# A nanobody against an LRAT domain-containing protein from Acinetobacter wuhouensis

The nanobody covered a surface of this LRAT domain-containing protein where a helix, bearing both phenylalanines and charged side chains, lay near strands with acidic and polar residues.

Target sequence: MGAGLINSLRDKVKPKVGSVVYCGLAFNQVEHSGIYVGYNKIIHLDGSGKIEAVTPKQFLNRLDGTNLALHIYVPCKGTTPIGLKRCAERARAKLGEKLKYNLFFNNCHKFSSYCLTGDINSDTTFFKLEETTHSKLGTDNWRIWDLPD

Starting nanobody: QVQLVESGGGLVQAGGSLRLSCAVSGRTLSIEAVGWFRQAPGKEREFVAGIRWRGADSYVADSAKGRFTISRDNAKNSVYLQMDSLKPEDTALYYCAAGLPGRSYSGMRESRYDYWGQGTQVTVSS

Modelled complex:
């Protein structure tokens, strides 16, 4: 009764083009981020160093053979999802590129921060990406993406 | 449902070190992040450092970068703030706080955190 009822009261949203989105992988031990670019696609830097477009299901299922992420989170002002057109443009411009990737999980957040800010030299952790998202988009919370079945 | 208890505060000379501990109990599986904040007399409470409850992501505020280190011991359900090269301006009441997933603000902001400890005093003398 309790947990199911609480979840049914949560507001869910769809991202806007240019929203930074994230999920918790490996039982929320690792945050992974990317940019929603429309057409049910997220562009992200994956662990192999490729910038690729994936579906929300693929974004959640990055660990082969396990489905450890439960939700994708969308930045909102109140209940309104926010995106930045330029953020999606930067993500699309990088699609297909390979970047040097030294196996640190934080590199996806550097890509997401670059898309938000245009600053190729930014280094960021999820803590810093979260603050950059609030500052750049004017958002004040994260809500769960209302994914289609 | 979550309780946090700080310890390790005290009086120390400038240039010295202290290690603060934050013991977390209750429904710890629901916690996403733990943060340290501090409040000096007459000032607003400010972010010092934060760490994910699971994983390795953390951040230390610019004013303390290079001097303070945050860490976690999962076996003890504890988060630590190692404070080195202490200065008189570090004098404050230090709080730890825990946040649930899906909070409204970034982990560097107070409003991200749902549960707070009572605080431990750190006093740095010249």
């Amino acid at each position: 009764m309790g947990a199911g009822l609480i979840n049914s009261l949560r507001d869910k949203v769809k991202p806007k083009v240019g929203s930074v989105v994230y999920c918790g992988l490996a039982f929320n031990q690792v945050e992974h981020s990317g940019i929603y670019v429309g057409y049910n696609k997220i562009i992200h830097l994956d662990g192999s160093g490729k910038i690729e477009a994936v579906t929300p299901k693929q974004f959640l299922n990055r660990l082969d053979g396990t489905n450890l992420a439960l939700h994708i989170y969308v930045p909102c002002k109140g209940t309104t999802p926010i995106g930045l057109k330029r953020c999606a443009e930067r993500a699309r411009a990088k699609l297909g590129e390979k970047l040097k990737y030294n196996l640190f999980f934080n590199n996806c957040h550097k890509f997401s921060s670059y898309c938000l800010t245009g600053d190729i030299n930014s280094d960021t952790t999820f803590f810093k990406l979260e603050e950059t998202t609030h500052s750049k988009l004017g958002t004040d919370n994260w809500r769960i993406w209302d994914l289609p079945d | 449902q979550v309780q946090l208890v700080e310890s390790g505060g005290g009086l120390v000379q400038a240039g010295g070190s202290l290690r603060l501990s934050c013991a977390v109990s209750g429904r710890t599986l629901s916690i996403e992040a733990v943060g340290w904040f501090r409040q000096a007399p007459g000032k607003e409470r400010e972010f010092v450092a934060g760490i994910r409850w699971r994983g390795a992501d953390s951040y230390v505020a610019d004013s303390a970068k290079g001097r303070f280190t945050i860490s976690r011991d999962n076996a003890k359900n504890s988060v630590y703030l190692q404070m080195d090269s202490l200065k008189p301006e570090d004098t404050a009441l230090y709080y730890c706080a825990a946040g649930l997933p899906g909070r409204s603000y970034s982990g560097m902001r107070e409003s991200r955190y749902d549960y707070w400890g009572q605080g431990t005093q750190v006093t740095v003398s010249s």

Numbering runs sequentially along each chain rather than by an antibody scheme. All structures and all gains or losses in binding were computed, and none was checked by experiment.

At the outset, the binder's CDR2 loop met target Gln29, Glu31, Phe126 and Phe127, while CDR3 reached target Glu130, Glu131 and Asp140. Each variant was compared with the parent, meaning the best design up to that point.

## 1. p.Glu32Arg and p.Ile51Val

Swapping in p.Glu32Arg in CDR1 and p.Ile51Val in CDR2 left the modelled interaction about the same. Binder Glu32 had sat near the like-charged target Glu31, whereas arginine formed salt bridges with target Glu31 and Glu130. Binder Arg52, however, stopped packing against that Glu31, which may have offset the gain. Either residue at binder position 51 only grazed target Phe127. Neither swap was kept.

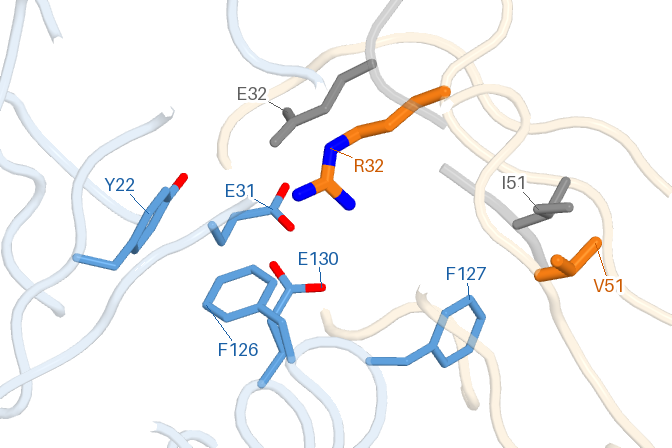
The p.Glu32Arg and p.Ile51Val swaps, with old side chains gray, new ones orange, and target residues including Glu31, Phe127 and Glu130 blue. Only one of the repeated predictions is pictured each time, with dashes for its possible hydrogen bonds; the text goes by what most predictions agree on, which may be fewer bonds.

## 2. p.Arg103Lys

The CDR3 swap p.Arg103Lys made no appreciable difference to the modelled interaction. Arginine had brushed target Asn141 and Trp142, and lysine kept the charge but found no lasting partner. Apparently little was at stake, and the parent stayed.

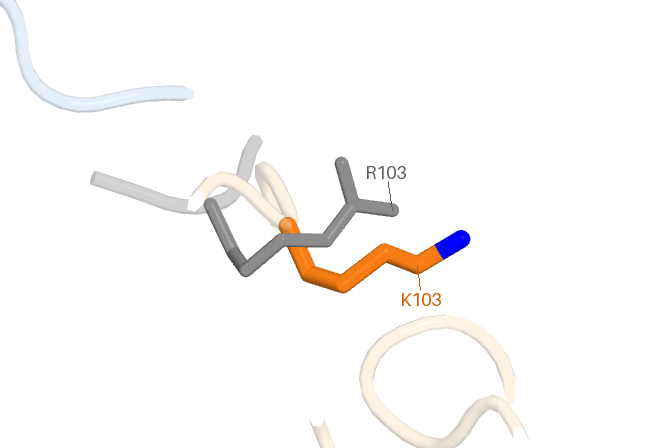
The p.Arg103Lys swap, with no target residue near enough to draw.

## 3. p.Arg52Glu, p.Gly107Val and p.Met108Lys

With p.Arg52Glu in CDR2 and p.Gly107Val and p.Met108Lys in CDR3, the modelled interaction became far weaker. Binder Arg52 had formed a salt bridge with target Glu31 and rested against target Phe126 and Phe127. Binder Gly107 had hydrogen-bonded through its backbone to target Glu130, and binder Met108 had leaned on target Glu131. Turning a salt bridge into two facing acids was a plausible cause, but the variant could not be placed reliably. It was discarded.

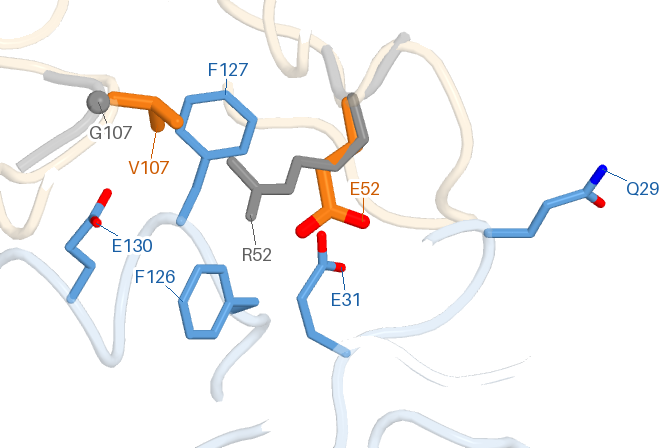
The p.Arg52Glu and p.Gly107Val swaps, overlaid on the parent's pose, with target Glu31, Phe126, Phe127 and Glu130.

## 4. p.Gly50Met

On its own, p.Gly50Met in CDR2 greatly weakened the modelled interaction. Glycine had scarcely reached target Phe127, and the variant had no dependable placement. Methionine may have fitted poorly in this parent, although the contacts did not show why. The swap was dropped.

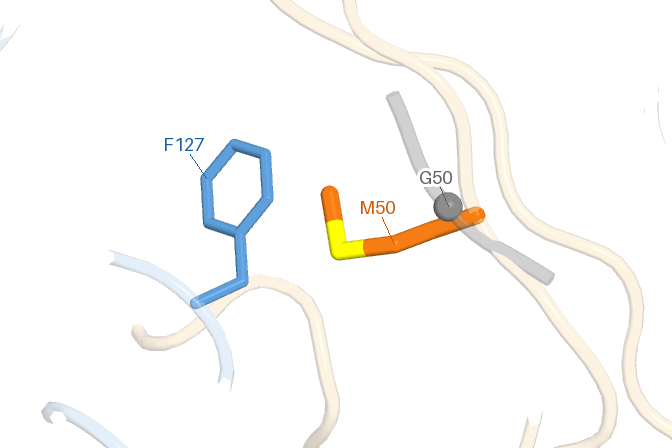
The p.Gly50Met swap beside target Phe127.

## 5. p.Tyr59Gly

After p.Tyr59Gly in CDR2, the modelled interaction grew stronger. Tyrosine had packed against target Phe127 and Lys128, while glycine only skimmed the former. In exchange, binder framework residue Phe47 settled against target Phe127, the backbone of binder Ser58 hydrogen-bonded to target Thr125, and binder Asp62 formed a salt bridge with target Lys128. Removing the ring probably let these neighbors approach, although binder Arg52 lost its packing against target Glu31. This variant became the parent.

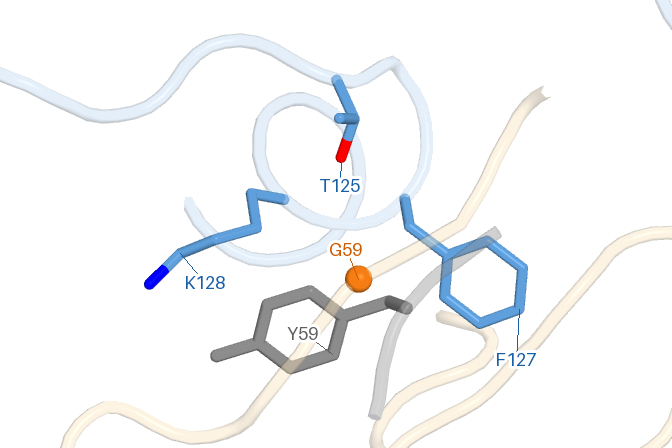
The p.Tyr59Gly swap with target Thr125, Phe127 and Lys128.

## 6. p.Glu32Asp, p.Arg52Pro and p.Tyr105Glu

Combining p.Glu32Asp, p.Arg52Pro and p.Tyr105Glu, one in each CDR, made the modelled interaction much weaker. Binder Glu32 had lacked a steady contact, but binder Arg52 had paired with target Glu31, which proline cannot do. Binder Tyr105 had lightly touched target Glu130, His134 and Asp140, a largely acidic patch likely to repel glutamate. Without a trustworthy pose, these explanations remained inferences. The parent was retained.

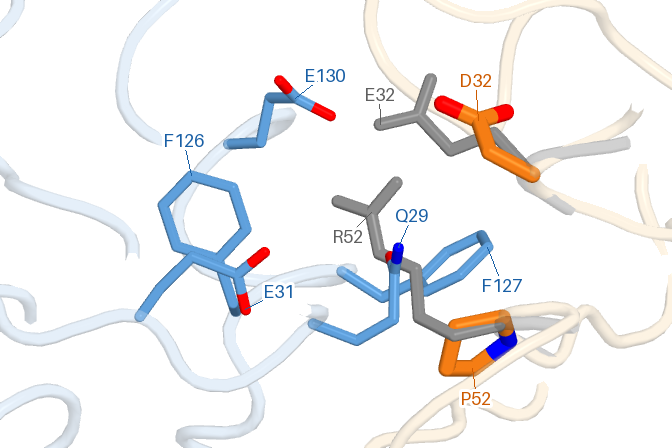
The p.Arg52Pro and p.Glu32Asp swaps, overlaid on the parent's pose, with target Glu31, Phe126 and Glu130.

## 7. p.Gly55Arg, p.Arg103Ser and p.Tyr113Asp

The swaps p.Gly55Arg in CDR2 and p.Arg103Ser and p.Tyr113Asp in CDR3 sharply weakened the modelled interaction. The old residues had made only glancing contact with target Gln29, Asn141 and Phe127, respectively. Those contacts did not explain so large a loss, and no reliable complex emerged. None of the swaps was kept.

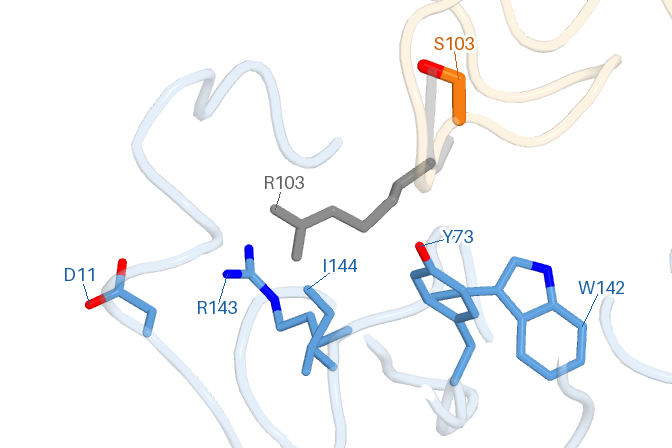
The p.Arg103Ser swap with target Trp142, Arg143 and Ile144.

## 8. p.Gly55Ser and p.Arg112His

Together, p.Gly55Ser in CDR2 and p.Arg112His in CDR3 strengthened the modelled interaction. Where glycine had grazed target Gln29, the serine hydroxyl hydrogen-bonded to target Glu31, and binder Arg52 regained its packing against that acid. Binder position 112 had no steady contact before or after, so serine was the likelier contributor, though it was not tested alone. Both swaps were carried forward.

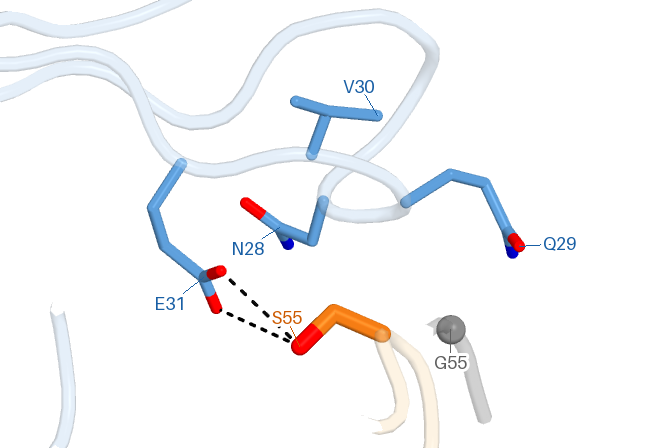
The p.Gly55Ser swap with target Gln29 and Glu31.

## 9. p.Arg103Trp

With p.Arg103Trp in CDR3, the modelled interaction was essentially unchanged. Arginine had shared a backbone hydrogen bond with target Trp142, whereas tryptophan merely brushed target Arg143. Losing that bond at no evident cost suggested that this parent depended little on the position. Arginine stayed.

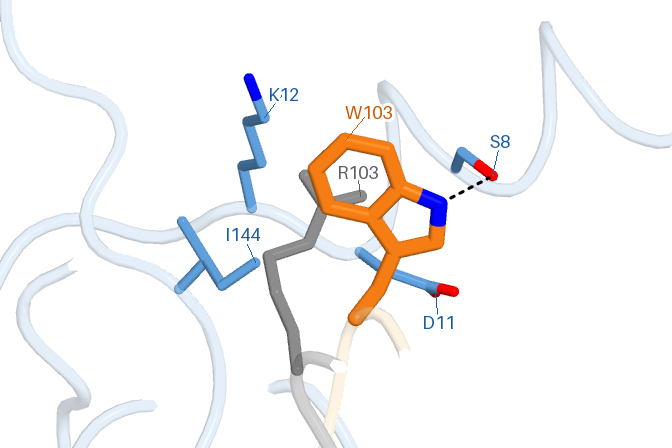
The p.Arg103Trp swap, with the parent overlaid on the new pose, near target Asp11, Lys12 and Ile144.

## 10. p.Ser104Thr

Introducing p.Ser104Thr into CDR3 gave a stronger modelled interaction. Both side chains made only faint contact with target Asp140, but neighboring binder Tyr105 gained a backbone-to-backbone hydrogen bond with it. Branched threonine favors extended backbones and may have aligned the loop with the target strand. The swap entered the parent.

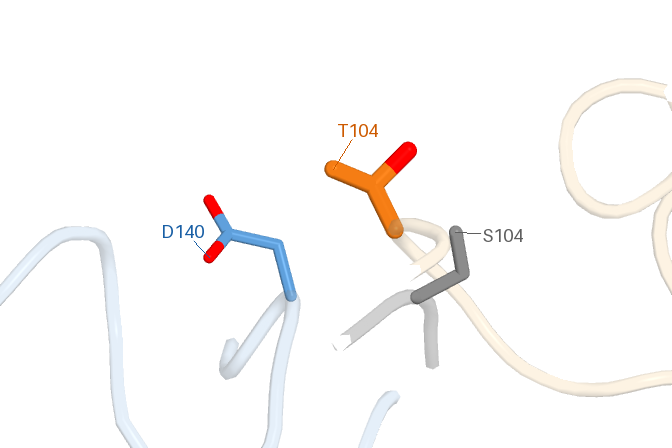
The p.Ser104Thr swap beside target Asp140.

## 11. p.Arg52Met, p.Arg103Pro and p.Tyr105Thr

The variant carrying p.Arg52Met, p.Arg103Pro and p.Tyr105Thr showed a far weaker modelled interaction. Uncharged methionine still lay against target Phe127 but lost arginine's contacts with target Glu31 and Phe126, including the salt bridge. Binder Ser55 also stopped packing against target Gln29. In CDR3, proline grazed target Ile6, Asn7 and Arg10 instead of Asp140. Threonine packed against target Asp140, but the backbone hydrogen bond moved from there to target His134. The lost charge pair probably contributed, and the variant was set aside.

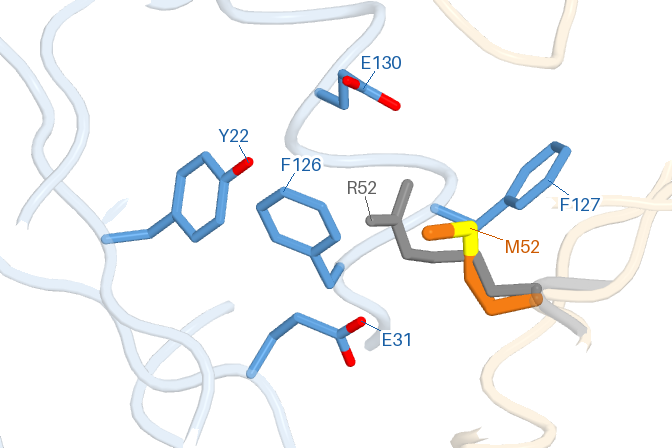
The p.Arg52Met swap with target Glu31, Phe126 and Phe127.

## 12. p.Arg52Phe, p.Asp57Glu and p.Arg109Tyr

When p.Arg52Phe and p.Asp57Glu in CDR2 joined p.Arg109Tyr in CDR3, the modelled interaction weakened greatly. The arginines had formed salt bridges with target Glu31 and Glu131, respectively, which neutral rings cannot replace. Binder Asp57 had hydrogen-bonded to the backbone of target Phe126 and Phe127, a geometry that longer glutamate might miss. No convincing pose resulted, and the parent stood.

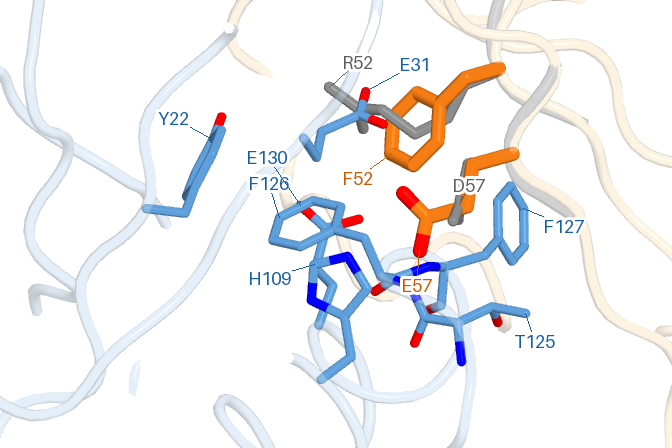
The p.Asp57Glu and p.Arg52Phe swaps, overlaid on the parent's pose, with target Glu31, Thr125, Phe126 and Phe127.

## 13. p.Gly50Leu, p.Gly107Ser and p.Met108Gln

With p.Gly50Leu in CDR2 and p.Gly107Ser and p.Met108Gln in CDR3, the modelled interaction became stronger. Leucine packed against target Phe127, which glycine had hardly reached. Serine turned a faint contact with target Glu130 into backbone and side-chain hydrogen bonds. Glutamine preserved methionine's packing against target Phe127 and hydrogen-bonded to target Glu131, where methionine had only leaned.

The pose shifted as well. Binder Arg54 and Gly102 gained contacts with target Gln29 and Tyr73, respectively, while binder Arg52 lost its packing against target Phe127, and binder Asp57 and Ser58 lost contacts with target Thr125. Binder position 50 could evidently hold a large side chain, but whether leucine's shape or the changed surroundings explained the contrast with variant 4 was unresolved. All three swaps were kept and shared the credit.

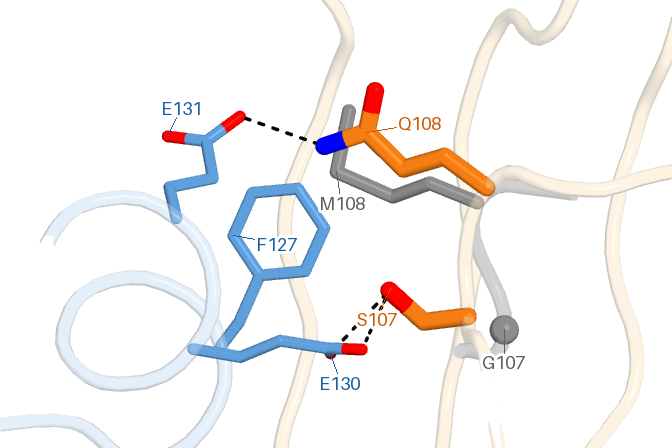
The p.Met108Gln and p.Gly107Ser swaps, with the parent overlaid on the new pose, near target Phe127, Glu130 and Glu131.

## 14. p.Arg52Lys, p.Arg103Lys and p.Arg109Leu

Making p.Arg52Lys, p.Arg103Lys and p.Arg109Leu left the modelled interaction much weaker. Binder Arg52 had engaged target Glu31 and Phe126, while binder Arg109 had only skimmed target Asp140. Binder Arg103, replaceable in variant 2, had by now gained a salt bridge with target Asp146, plus packing and a backbone hydrogen bond with target Ile144. Lysine keeps the charge but lacks arginine's flat, multiply hydrogen-bonding tip, which may have mattered at either site. The variant had no reliable pose and was dropped.

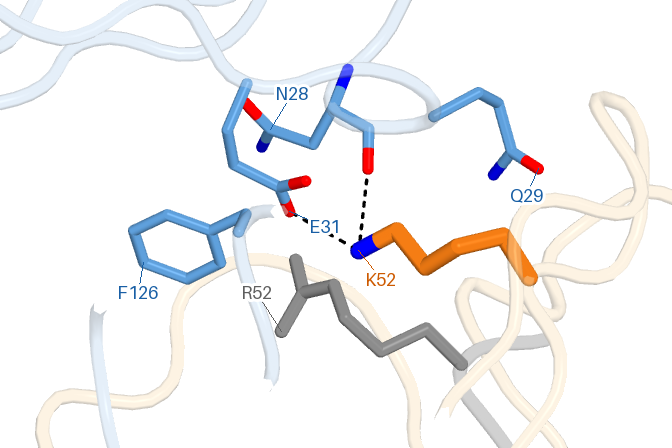
The p.Arg52Lys swap with target Gln29, Glu31 and Phe126.

## 15. p.Tyr105Pro and p.Ser106Ile

The adjacent CDR3 swaps p.Tyr105Pro and p.Ser106Ile produced a far weaker modelled interaction. Tyrosine had packed against target Phe126, Glu130 and Trp142 and shared a backbone hydrogen bond with the last. Proline still packed among target aromatic rings but lost that bond, perhaps because it has no amide hydrogen. Serine had hydrogen-bonded to the backbone of target Asp140, whereas isoleucine found no steady partner. Binder Arg103 also traded its bonds to target Ile144 and Asp146 for a salt bridge with target Asp11. The loop seemed to have loosened from the strand, and the parent was retained.

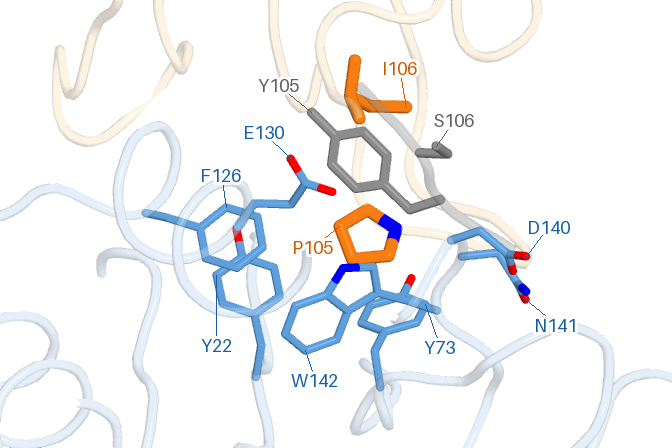
The p.Tyr105Pro and p.Ser106Ile swaps with target Tyr22, Tyr73, Phe126, Asp140 and Trp142.

## What the target wanted from a binder

Variant 13 was the best design, with a far stronger modelled interaction than the start and a confidently predicted interface. It carried p.Gly50Leu, p.Gly55Ser, p.Tyr59Gly, p.Ser104Thr, p.Gly107Ser, p.Met108Gln and p.Arg112His.

Final nanobody: QVQLVESGGGLVQAGGSLRLSCAVSGRTLSIEAVGWFRQAPGKEREFVALIRWRSADSGVADSAKGRFTISRDNAKNSVYLQMDSLKPEDTALYYCAAGLPGRTYSSQRESHYDYWGQGTQVTVSS

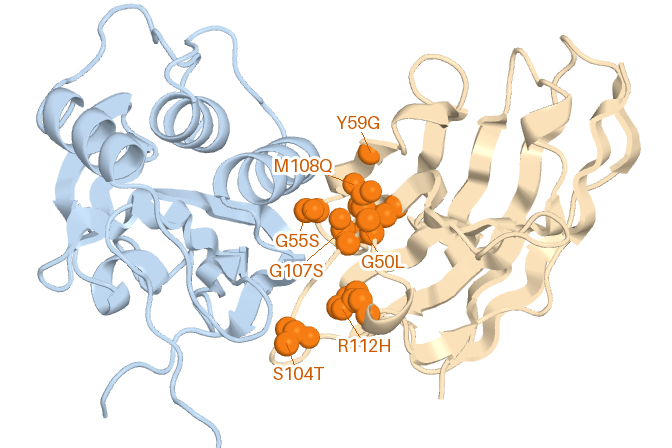
The final complex, with the target pale blue, the binder pale orange and side chains that differ from the start as orange spheres.

The predictions favored surrounding target Phe127 with binder Phe47, Leu50 and Gln108, with glycine at binder position 59 apparently leaving room. Target acids were best met by cationic or hydrogen-bonding binder residues: Arg52 and Ser55 for target Glu31, Ser107 for target Glu130, Gln108 for target Glu131 and, in the final pose, Arg103 for target Asp146. Bonds to the target backbone also featured, from binder Asp57 at the helix and from binder Arg103, Tyr105 and Ser106 along the strand, with threonine preferred to serine at binder position 104.

The predictions disfavored every variant that replaced binder Arg52, although that swap never came alone. They also argued against methionine at binder position 50 in the starting design, and against combinations that put proline into the strand-pairing stretch of CDR3.